The starting design was a minibinder of 74 residues, with three helices, set against uracil-DNA glycosylase from Alphaproteobacteria.

Target sequence: MLHISPRARLLIAGQAPGTKVHETGIPFNDASGDRLRTWLGMDRSLFYDTEKVAIVPMGLCYPGVLPKGGDRPPRPECAPLWRKRILEHLPNIRLTLLVGSYAQNYVLGKGGVFDRVMRFEEFLPTYFPLPHPSWRTGAWERRTPAFGATVLPALRHEVARALQD

Starting binder sequence: QMTERERRLLRLVEDAMFELMVEGGAEDIEDDEEYFRRLLRIFRRHFGDALEAGDFSDEEVEALIRRIIRRRSQ

Co-folded model of the target and the binder:
Amino acid sequence: MLHISPRARLLIAGQAPGTKVHETGIPFNDASGDRLRTWLGMDRSLFYDTEKVAIVPMGLCYPGVLPKGGDRPPRPECAPLWRKRILEHLPNIRLTLLVGSYAQNYVLGKGGVFDRVMRFEEFLPTYFPLPHPSWRTGAWERRTPAFGATVLPALRHEVARALQD
Amino acid sequence: QMTERERRLLRLVEDAMFELMVEGGAEDIEDDEEYFRRLLRIFRRHFGDALEAGDFSDEEVEALIRRIIRRRSQ
Repeated sequence: MLHISPRARLLIAGQAPGTKVHETGIPFNDASGDRLRTWLGMDRSLFYDTEKVAIVPMGLCYPGVLPKGGDRPPRPECAPLWRKRILEHLPNIRLTLLVGSYAQNYVLGKGGVFDRVMRFEEFLPTYFPLPHPSWRTGAWERRTPAFGATVLPALRHEVARALQD
Repeated sequence: QMTERERRLLRLVEDAMFELMVEGGAEDIEDDEEYFRRLLRIFRRHFGDALEAGDFSDEEVEALIRRIIRRRSQ
């Protein structure tokens, strides 16, 4: 279900490993995806345009590397190996959105998600850290008006710059 | 229409929800029962004095949390 193009300029690295089931197999085709697109100021047509945007779901193991006997799932590190291989084929990425703690910790090391989000400028131009867009994040969002007032406008600006021809 | 008492309880639950999120790793919780258990633990940790004082029962707090989860998971 992962579609990528070497022309993509924006990478969305996200989704924590977990038990949540996406009924369609399409990444972010749920309420969290709606919230993420709202944050980005991006409609579904652009979000799923593989010539511009690459989406790397984390938490699932790669096809083609299967445990012998099939009695154990691949190790938790399987998503990093999968992402490494995919990123080798994405030479034109100008901005990587690090959505949630798993993507951020893989790329940036262990650290506080929300602290990083509020210090987003430190990671530019290469990365933009974001919280996971679940409804649960709303509790933090409501207490952090600077997220909507400052972080989201900057995010939209950086995304537009990454996608500019 | 909420009473002042109900508004106070909601504020305490929202405070607990914020504390749960900033604790670390909570943003990745996908299971509503796990979220319920962790939120209730945070609530008791931060606001157990309100329970001990009798301002709110455990049943009231649990019912409100489950209502929030049900309503917002849609």

Every complex described here was modelled, and every outcome was a prediction drawn from those models, not a measurement. Residues numbered 100 or above belong to the target, and lower numbers to the binder unless stated otherwise.

On the first helix, Glu14 and Asp15 formed salt bridges with Arg142 and Arg143, respectively. Met17 lay against Ala139, Phe18 against Trp140 and Arg143, and Met21 against Phe114, Arg136 and Thr137. In the following loop, Glu27 met Val113 and His132, Asp28 hydrogen-bonded to Ser101, the Ile29 backbone bonded to Arg136, and Glu30 touched the target's Lys20. The second helix supplied Asp32, paired with Arg136, and Tyr35, resting on Trp135 and Arg136. From the third, Ile69 and Arg72 reached Trp135.

## Design 1: Met17 and Phe47

The edits were glutamine in place of Met17, which lay against Ala139, and asparagine in place of Phe47, which had no lasting target contact. The design ranked lower than the start. Gln17 only grazed Trp135, Ala139 and Arg142, and the Glu14 salt bridge disappeared. A polar amide may have suited this spot less well, though either edit could have been responsible.

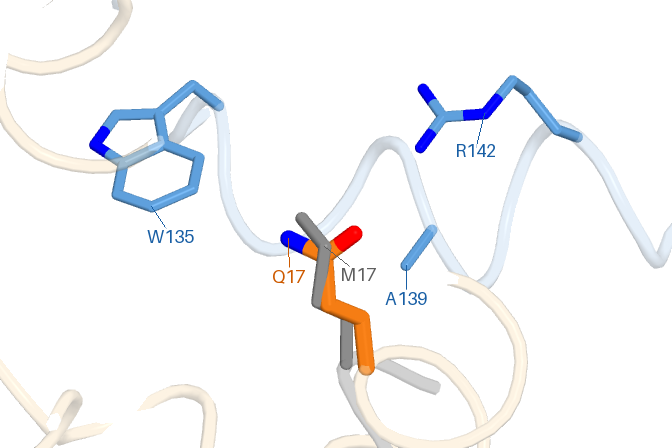
Glutamine in place of Met17 near Trp135, Ala139 and Arg142, with the old side chain gray, the new one orange and target residues blue. Here and below, any dashes link polar atoms that lie close in one sampled model; a bond that most other predictions lack is treated as absent in the text.

## Design 2: Phe47 and Arg72

Asparagine in place of Phe47, off the interface, was now paired with asparagine in place of Arg72, which touched Trp135 close to the positive Arg142. This ranked higher than the start and became the working design, carrying both edits forward. Asn72 kept the Trp135 contact without placing like charges together, a plausible benefit, although that edit was not tested alone. Asn47 made no lasting contact, and the Glu14 salt bridge was again absent.

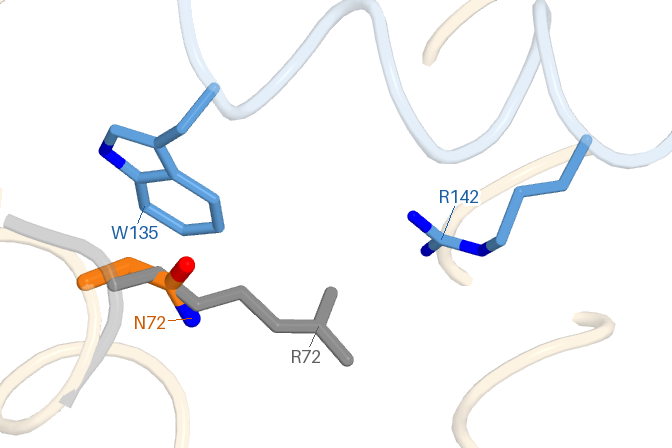
Asparagine in place of Arg72, beside the target's Trp135 and Arg142.

## Design 3: Arg11 and Met17

Glutamate went in place of Arg11, which brushed Arg143, and tyrosine in place of Met17, now only lightly touching Trp135, Ala139 and Arg142. The result ranked far below the working design. No reliable binding arrangement emerged, so crowding by the larger ring remained only a guess.

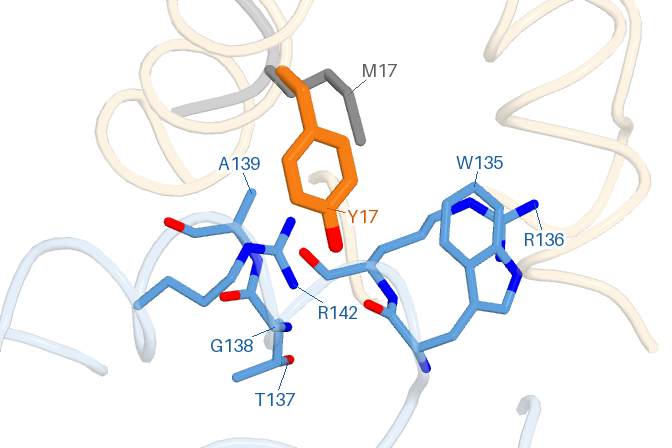
Tyrosine in place of Met17, laid onto the earlier pose near Trp135, Ala139 and Arg142.

## Design 4: Phe18 and Asp32

This design had proline in place of Phe18, which rested on Trp140 and Arg143, and asparagine in place of Asp32, the salt-bridge partner of Arg136. It was far inferior by the score. Pro18 touched Ala139 and Arg143 but missed Trp140, while Asn32 offered Arg136 only a hydrogen bond. Lost aromatic packing, lost charge pairing and proline's tendency to disrupt helices could all have contributed.

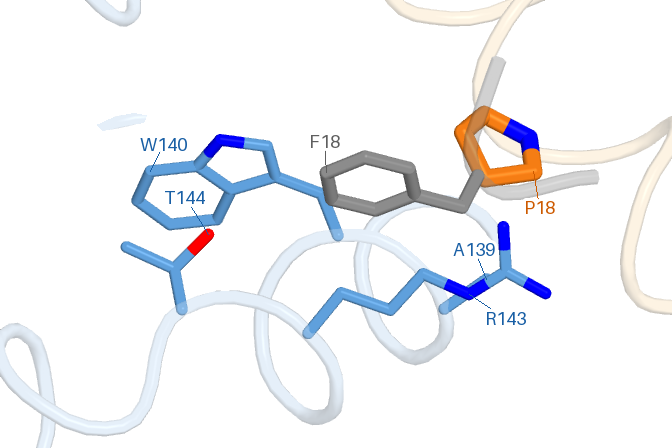
Proline in place of Phe18, with Ala139, Trp140 and Arg143.

## Design 5: Tyr35 and Ser73

Tryptophan in place of Tyr35, which lay on Trp135 and Arg136, came with asparagine in place of Ser73, which skimmed Trp135. The pair ranked worse than the working design. Trp35 kept both partners, and Asn73 made a backbone hydrogen bond to the target's Lys20, so the contacts did not explain the decline.

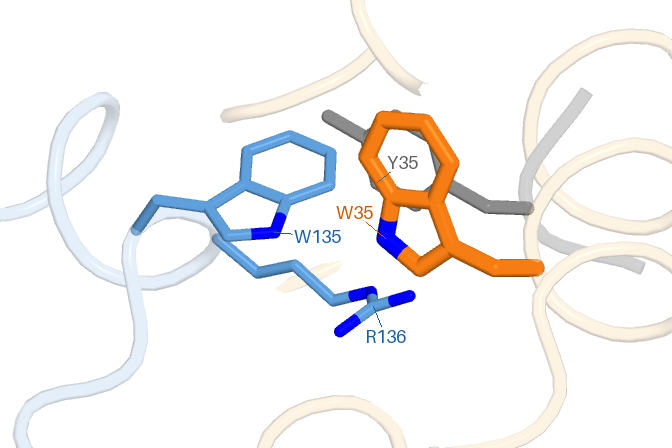
Tryptophan in place of Tyr35, with Trp135 and Arg136.

## Design 6: Tyr35 and Ile68

Leucine went in place of Tyr35 and tyrosine in place of Ile68. Both old residues touched Trp135, and Tyr35 also met Arg136. The design ranked far lower. Both new side chains reached Trp135, but Leu35 lost Arg136, suggesting that a flat ring covered the arginine better than a branched chain. Extra Met17 packing and a restored Glu14 salt bridge did not compensate.

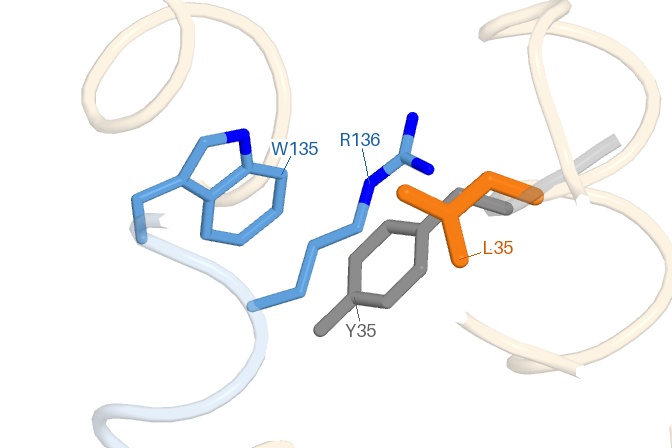
Leucine in place of Tyr35, beside Trp135 and Arg136.

## Design 7: Tyr35 and Ser57

Phenylalanine in place of Tyr35 removed the hydroxyl from the ring on Trp135 and Arg136, while threonine in place of Ser57 altered a loop residue with no stable target contact. By the score, this was inferior to the working design. Phe35 retained both contacts and Thr57 gained none, leaving no clear cause at the interface.

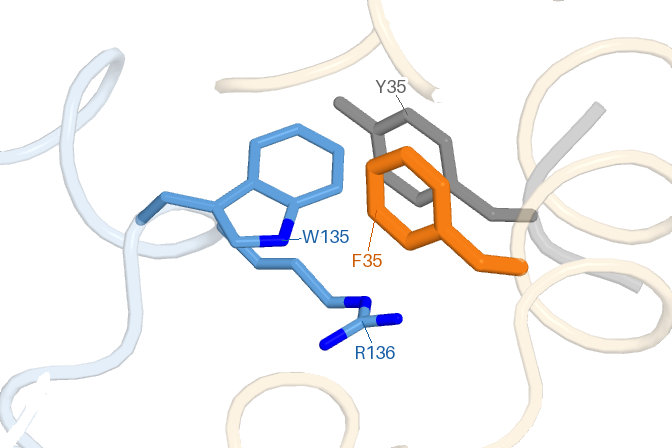
Phenylalanine in place of Tyr35, with Trp135 and Arg136.

## Design 8: Asp32 and Asn72

The edits were tyrosine in place of Asp32, which paired with Arg136, and phenylalanine in place of Asn72, which touched Trp135. The design ranked far worse and could not be placed on the target with confidence. Removing a salt bridge while adding two bulky rings may have spoiled the fit.

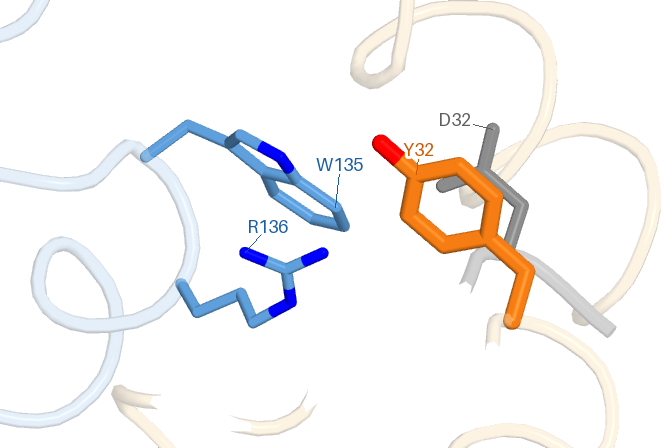
Tyrosine in place of Asp32, near Trp135 and Arg136.

## Design 9: Arg11 and Tyr35

Aspartate in place of Arg11, which grazed Arg143, accompanied phenylalanine in place of Tyr35, the ring on Trp135 and Arg136. This combination ranked lower. Yet Asp11 gained a salt bridge and a backbone hydrogen bond to Arg143, and Phe35 kept its partners. Two declines involving phenylalanine hinted that the tyrosine hydroxyl mattered, though neither design isolated it.

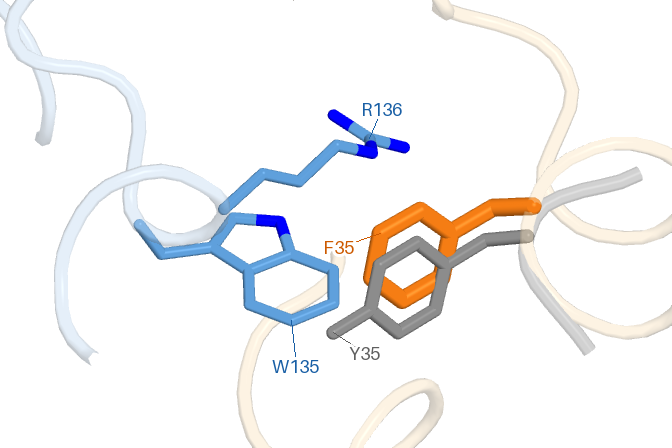
Phenylalanine in place of Tyr35, beside Trp135 and Arg136.

## Design 10: Glu30 and Tyr35

Asparagine went in place of Glu30, which sat near the like charge of the target's Asp71, and arginine in place of Tyr35, which covered Trp135 and Arg136. The outcome was far inferior by the score, with no dependable pose. Repulsion between Arg35 and Arg136 may have outweighed any relief at position 30.

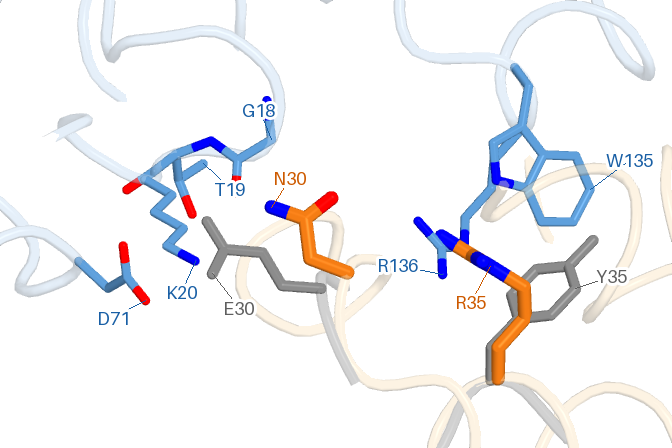
Asparagine in place of Glu30 and arginine in place of Tyr35, laid onto the earlier pose near the target's Lys20, Asp71, Trp135 and Arg136.

## Design 11: Ile29 and Asn72

This design carried tryptophan in place of Ile29, whose backbone bonded to Arg136, and methionine in place of Asn72, which lay against Trp135. It ranked below the working design. Both interactions survived, so the larger side chains found no new partners and the contacts left the drop unexplained.

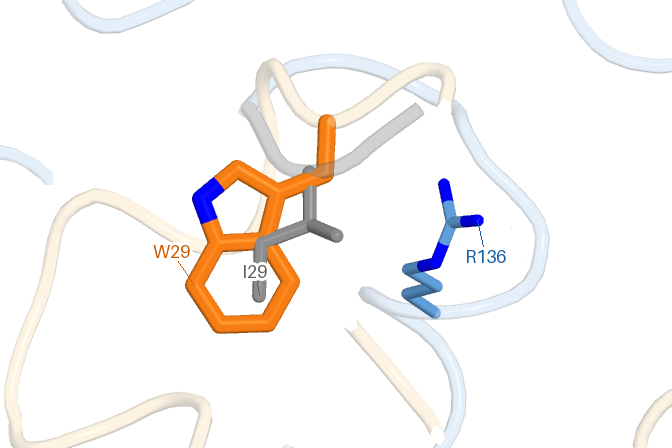
Tryptophan in place of Ile29, with Arg136.

## Design 12: Asp15 and Asp28

Methionine stood in place of Asp15, the salt-bridge partner of Arg143, and serine in place of Asp28, which bonded to Ser101 and leaned on Tyr102. The design ranked worse. Met15 touched Arg143 without pairing charges, and Ser28 scarcely reached either neighbour. Either lost polar interaction could have accounted for the result.

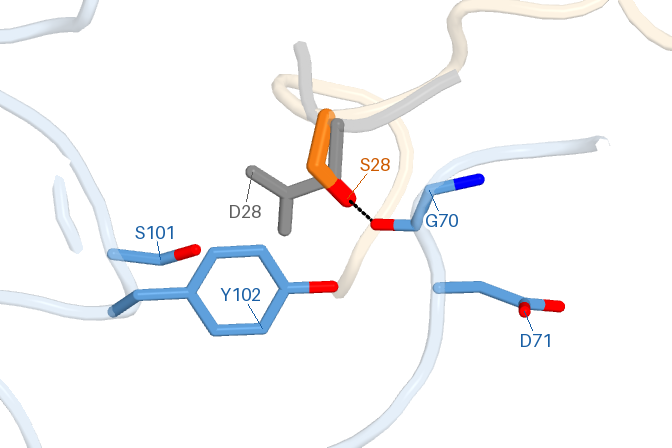
Serine in place of Asp28, near Ser101 and Tyr102.

## Design 13: Val22 and Ala26

Methionine in place of Val22 and arginine in place of Ala26 enlarged residues that only brushed Trp140 and Arg136, respectively. The result was inferior by the score. Met22 reached Phe114, but Arg26 found no steady partner, and Asp28 lost its Ser101 hydrogen bond while gaining contact with His132. The loop may have shifted unfavourably.

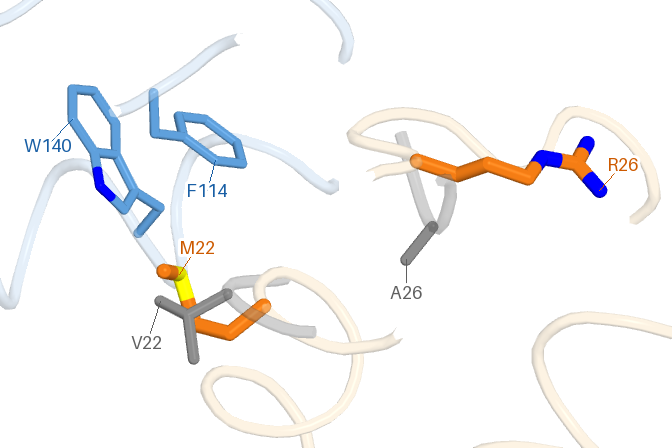
Methionine in place of Val22 and arginine in place of Ala26, with Phe114 and Trp140.

## Design 14: Glu27 and Asp28

Alanine went in place of Glu27, which bonded to the Ser101 backbone and touched Val113 and His132, and serine in place of Asp28, which engaged Ser101 and Tyr102. This ranked far lower. Ala27 merely skimmed His132 and Thr137, and Ser28 kept only Tyr102. Losing both hydrogen bonds to Ser101 probably left the loop poorly anchored.

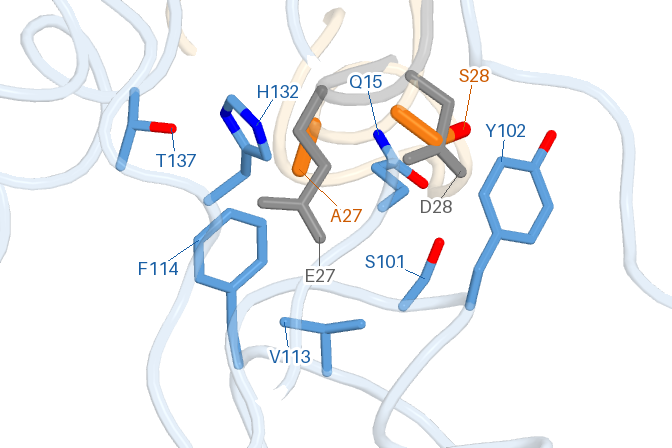
Alanine in place of Glu27 and serine in place of Asp28, with Ser101, Tyr102, Val113 and His132.

## Design 15: Arg11 and Glu27

The edits were methionine in place of Arg11, which brushed Arg143, and phenylalanine in place of Glu27, which met Ser101, Val113 and His132. The design ranked worse. Neither new side chain held a target contact, suggesting that hydrophobic bulk did not substitute for the glutamate's hydrogen bond and packing.

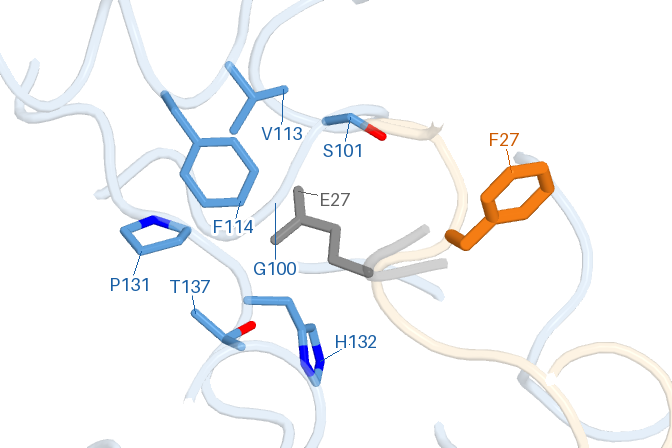
Phenylalanine in place of Glu27, near Ser101, Val113 and His132.

## Design 16: Met17 and Phe18

Isoleucine in place of Met17, which grazed Trp135, Ala139 and Arg142, came with methionine in place of Phe18, which rested on Trp140 and Arg143. Together they ranked far below the working design, and no trustworthy pose was found. Loss of the ring and a beta-branched residue in the helix were both possible causes.

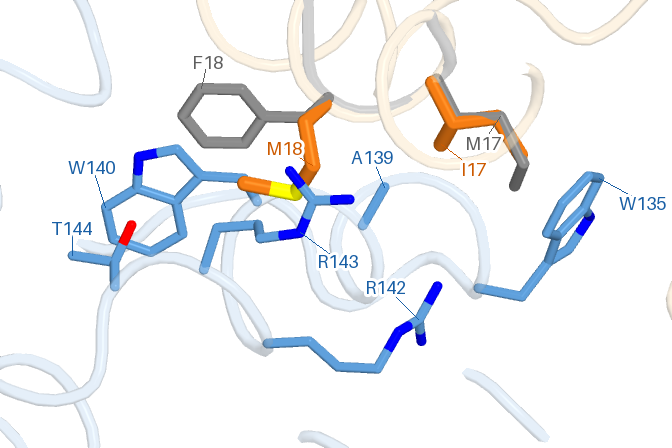
Isoleucine in place of Met17 and methionine in place of Phe18, laid onto the earlier pose near Ala139, Trp140 and Arg143.

## Design 17: Asp15 and Phe18

Valine went in place of Asp15, which paired with Arg143, and isoleucine in place of Phe18, which met Trp140 and Arg143. By the score, the design was far inferior. Ile18 kept both partners and added Ala139, but Val15 hardly reached Arg143. Elsewhere, Met21 lost Thr137 and Asp28 its bond to Ser101. New contacts from Glu14 and Glu27 apparently could not offset these changes.

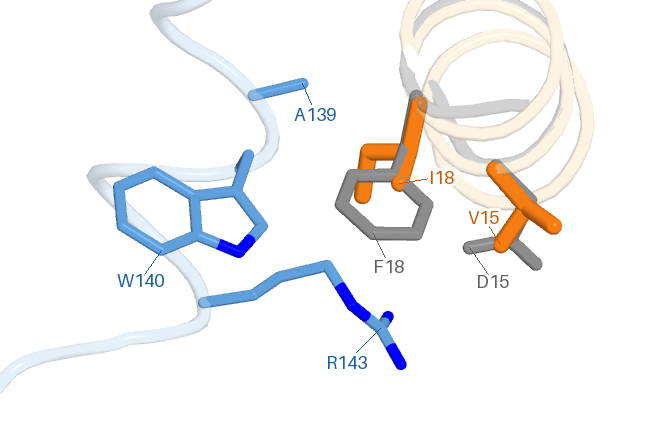
Valine in place of Asp15 and isoleucine in place of Phe18, with the old binder laid onto the new pose near Ala139, Trp140 and Arg143.

## Design 18: Ala26 and Asp28

This design had glycine in place of Ala26, which brushed Arg136, and glutamine in place of Asp28, which engaged Ser101 and Tyr102. It ranked higher and became the working design. Gln28 lay against Gly100, Tyr102 and His132, and hydrogen-bonded to Ser101 and the backbones of Ser101 and Tyr102. Gly25 gained backbone-to-backbone bonds with Val113 and Phe114, while Glu27 left His132. Glycine's flexibility and glutamine's longer reach plausibly seated the loop more closely, though their effects were not separated.

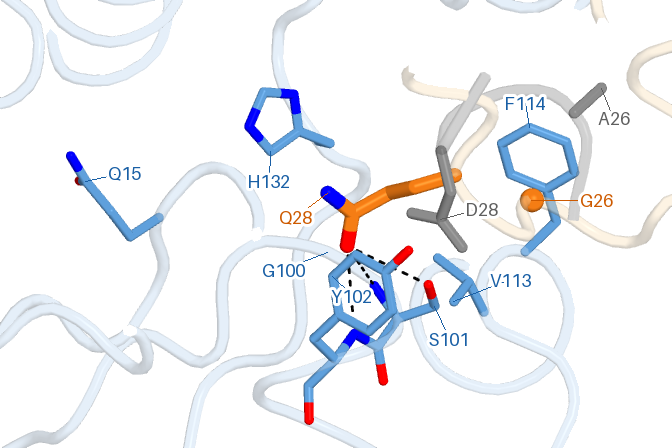
Glycine in place of Ala26 and glutamine in place of Asp28, with Gly100, Ser101, Tyr102, Val113, Phe114 and His132.

## The final design and what the predictions favored

Design 18 was the best overall, ranking far higher than the start with a confidently predicted interface. It carried Gly26, Gln28, Asn47 and Asn72.

Final binder sequence: QMTERERRLLRLVEDAMFELMVEGGGEQIEDDEEYFRRLLRIFRRHNGDALEAGDFSDEEVEALIRRIIRRNSQ

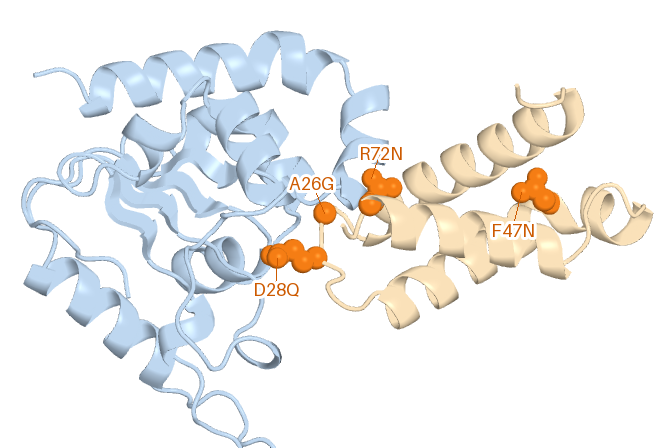
The final complex, with the target pale blue, the binder pale orange and side chains that differ from the start as orange spheres.

The predictions favored meeting two target arginines with an acid and an aromatic ring each: Asp15 and Phe18 at Arg143, and Asp32 and Tyr35 at Arg136. Hydrophobic Met21 lay among Phe114, Arg136, Thr137 and Trp140, while Ile68, Ile69 and a neutral Asn72 gathered around Trp135. In the loop, they favored a flexible Gly26 together with a long, hydrogen-bonding Gln28, supported by backbone bonds from Gly25 and Ile29.

They disfavored designs that replaced Phe18 or Tyr35, removed the acids at 15 or 32, or stripped the loop of its bonds to Ser101. Positive charge at 35 or 72 also appeared unhelpful, and extra salt bridges from positions 11 or 14 rescued no design. Because every edit came paired with another, these preferences for individual residues remained inferences.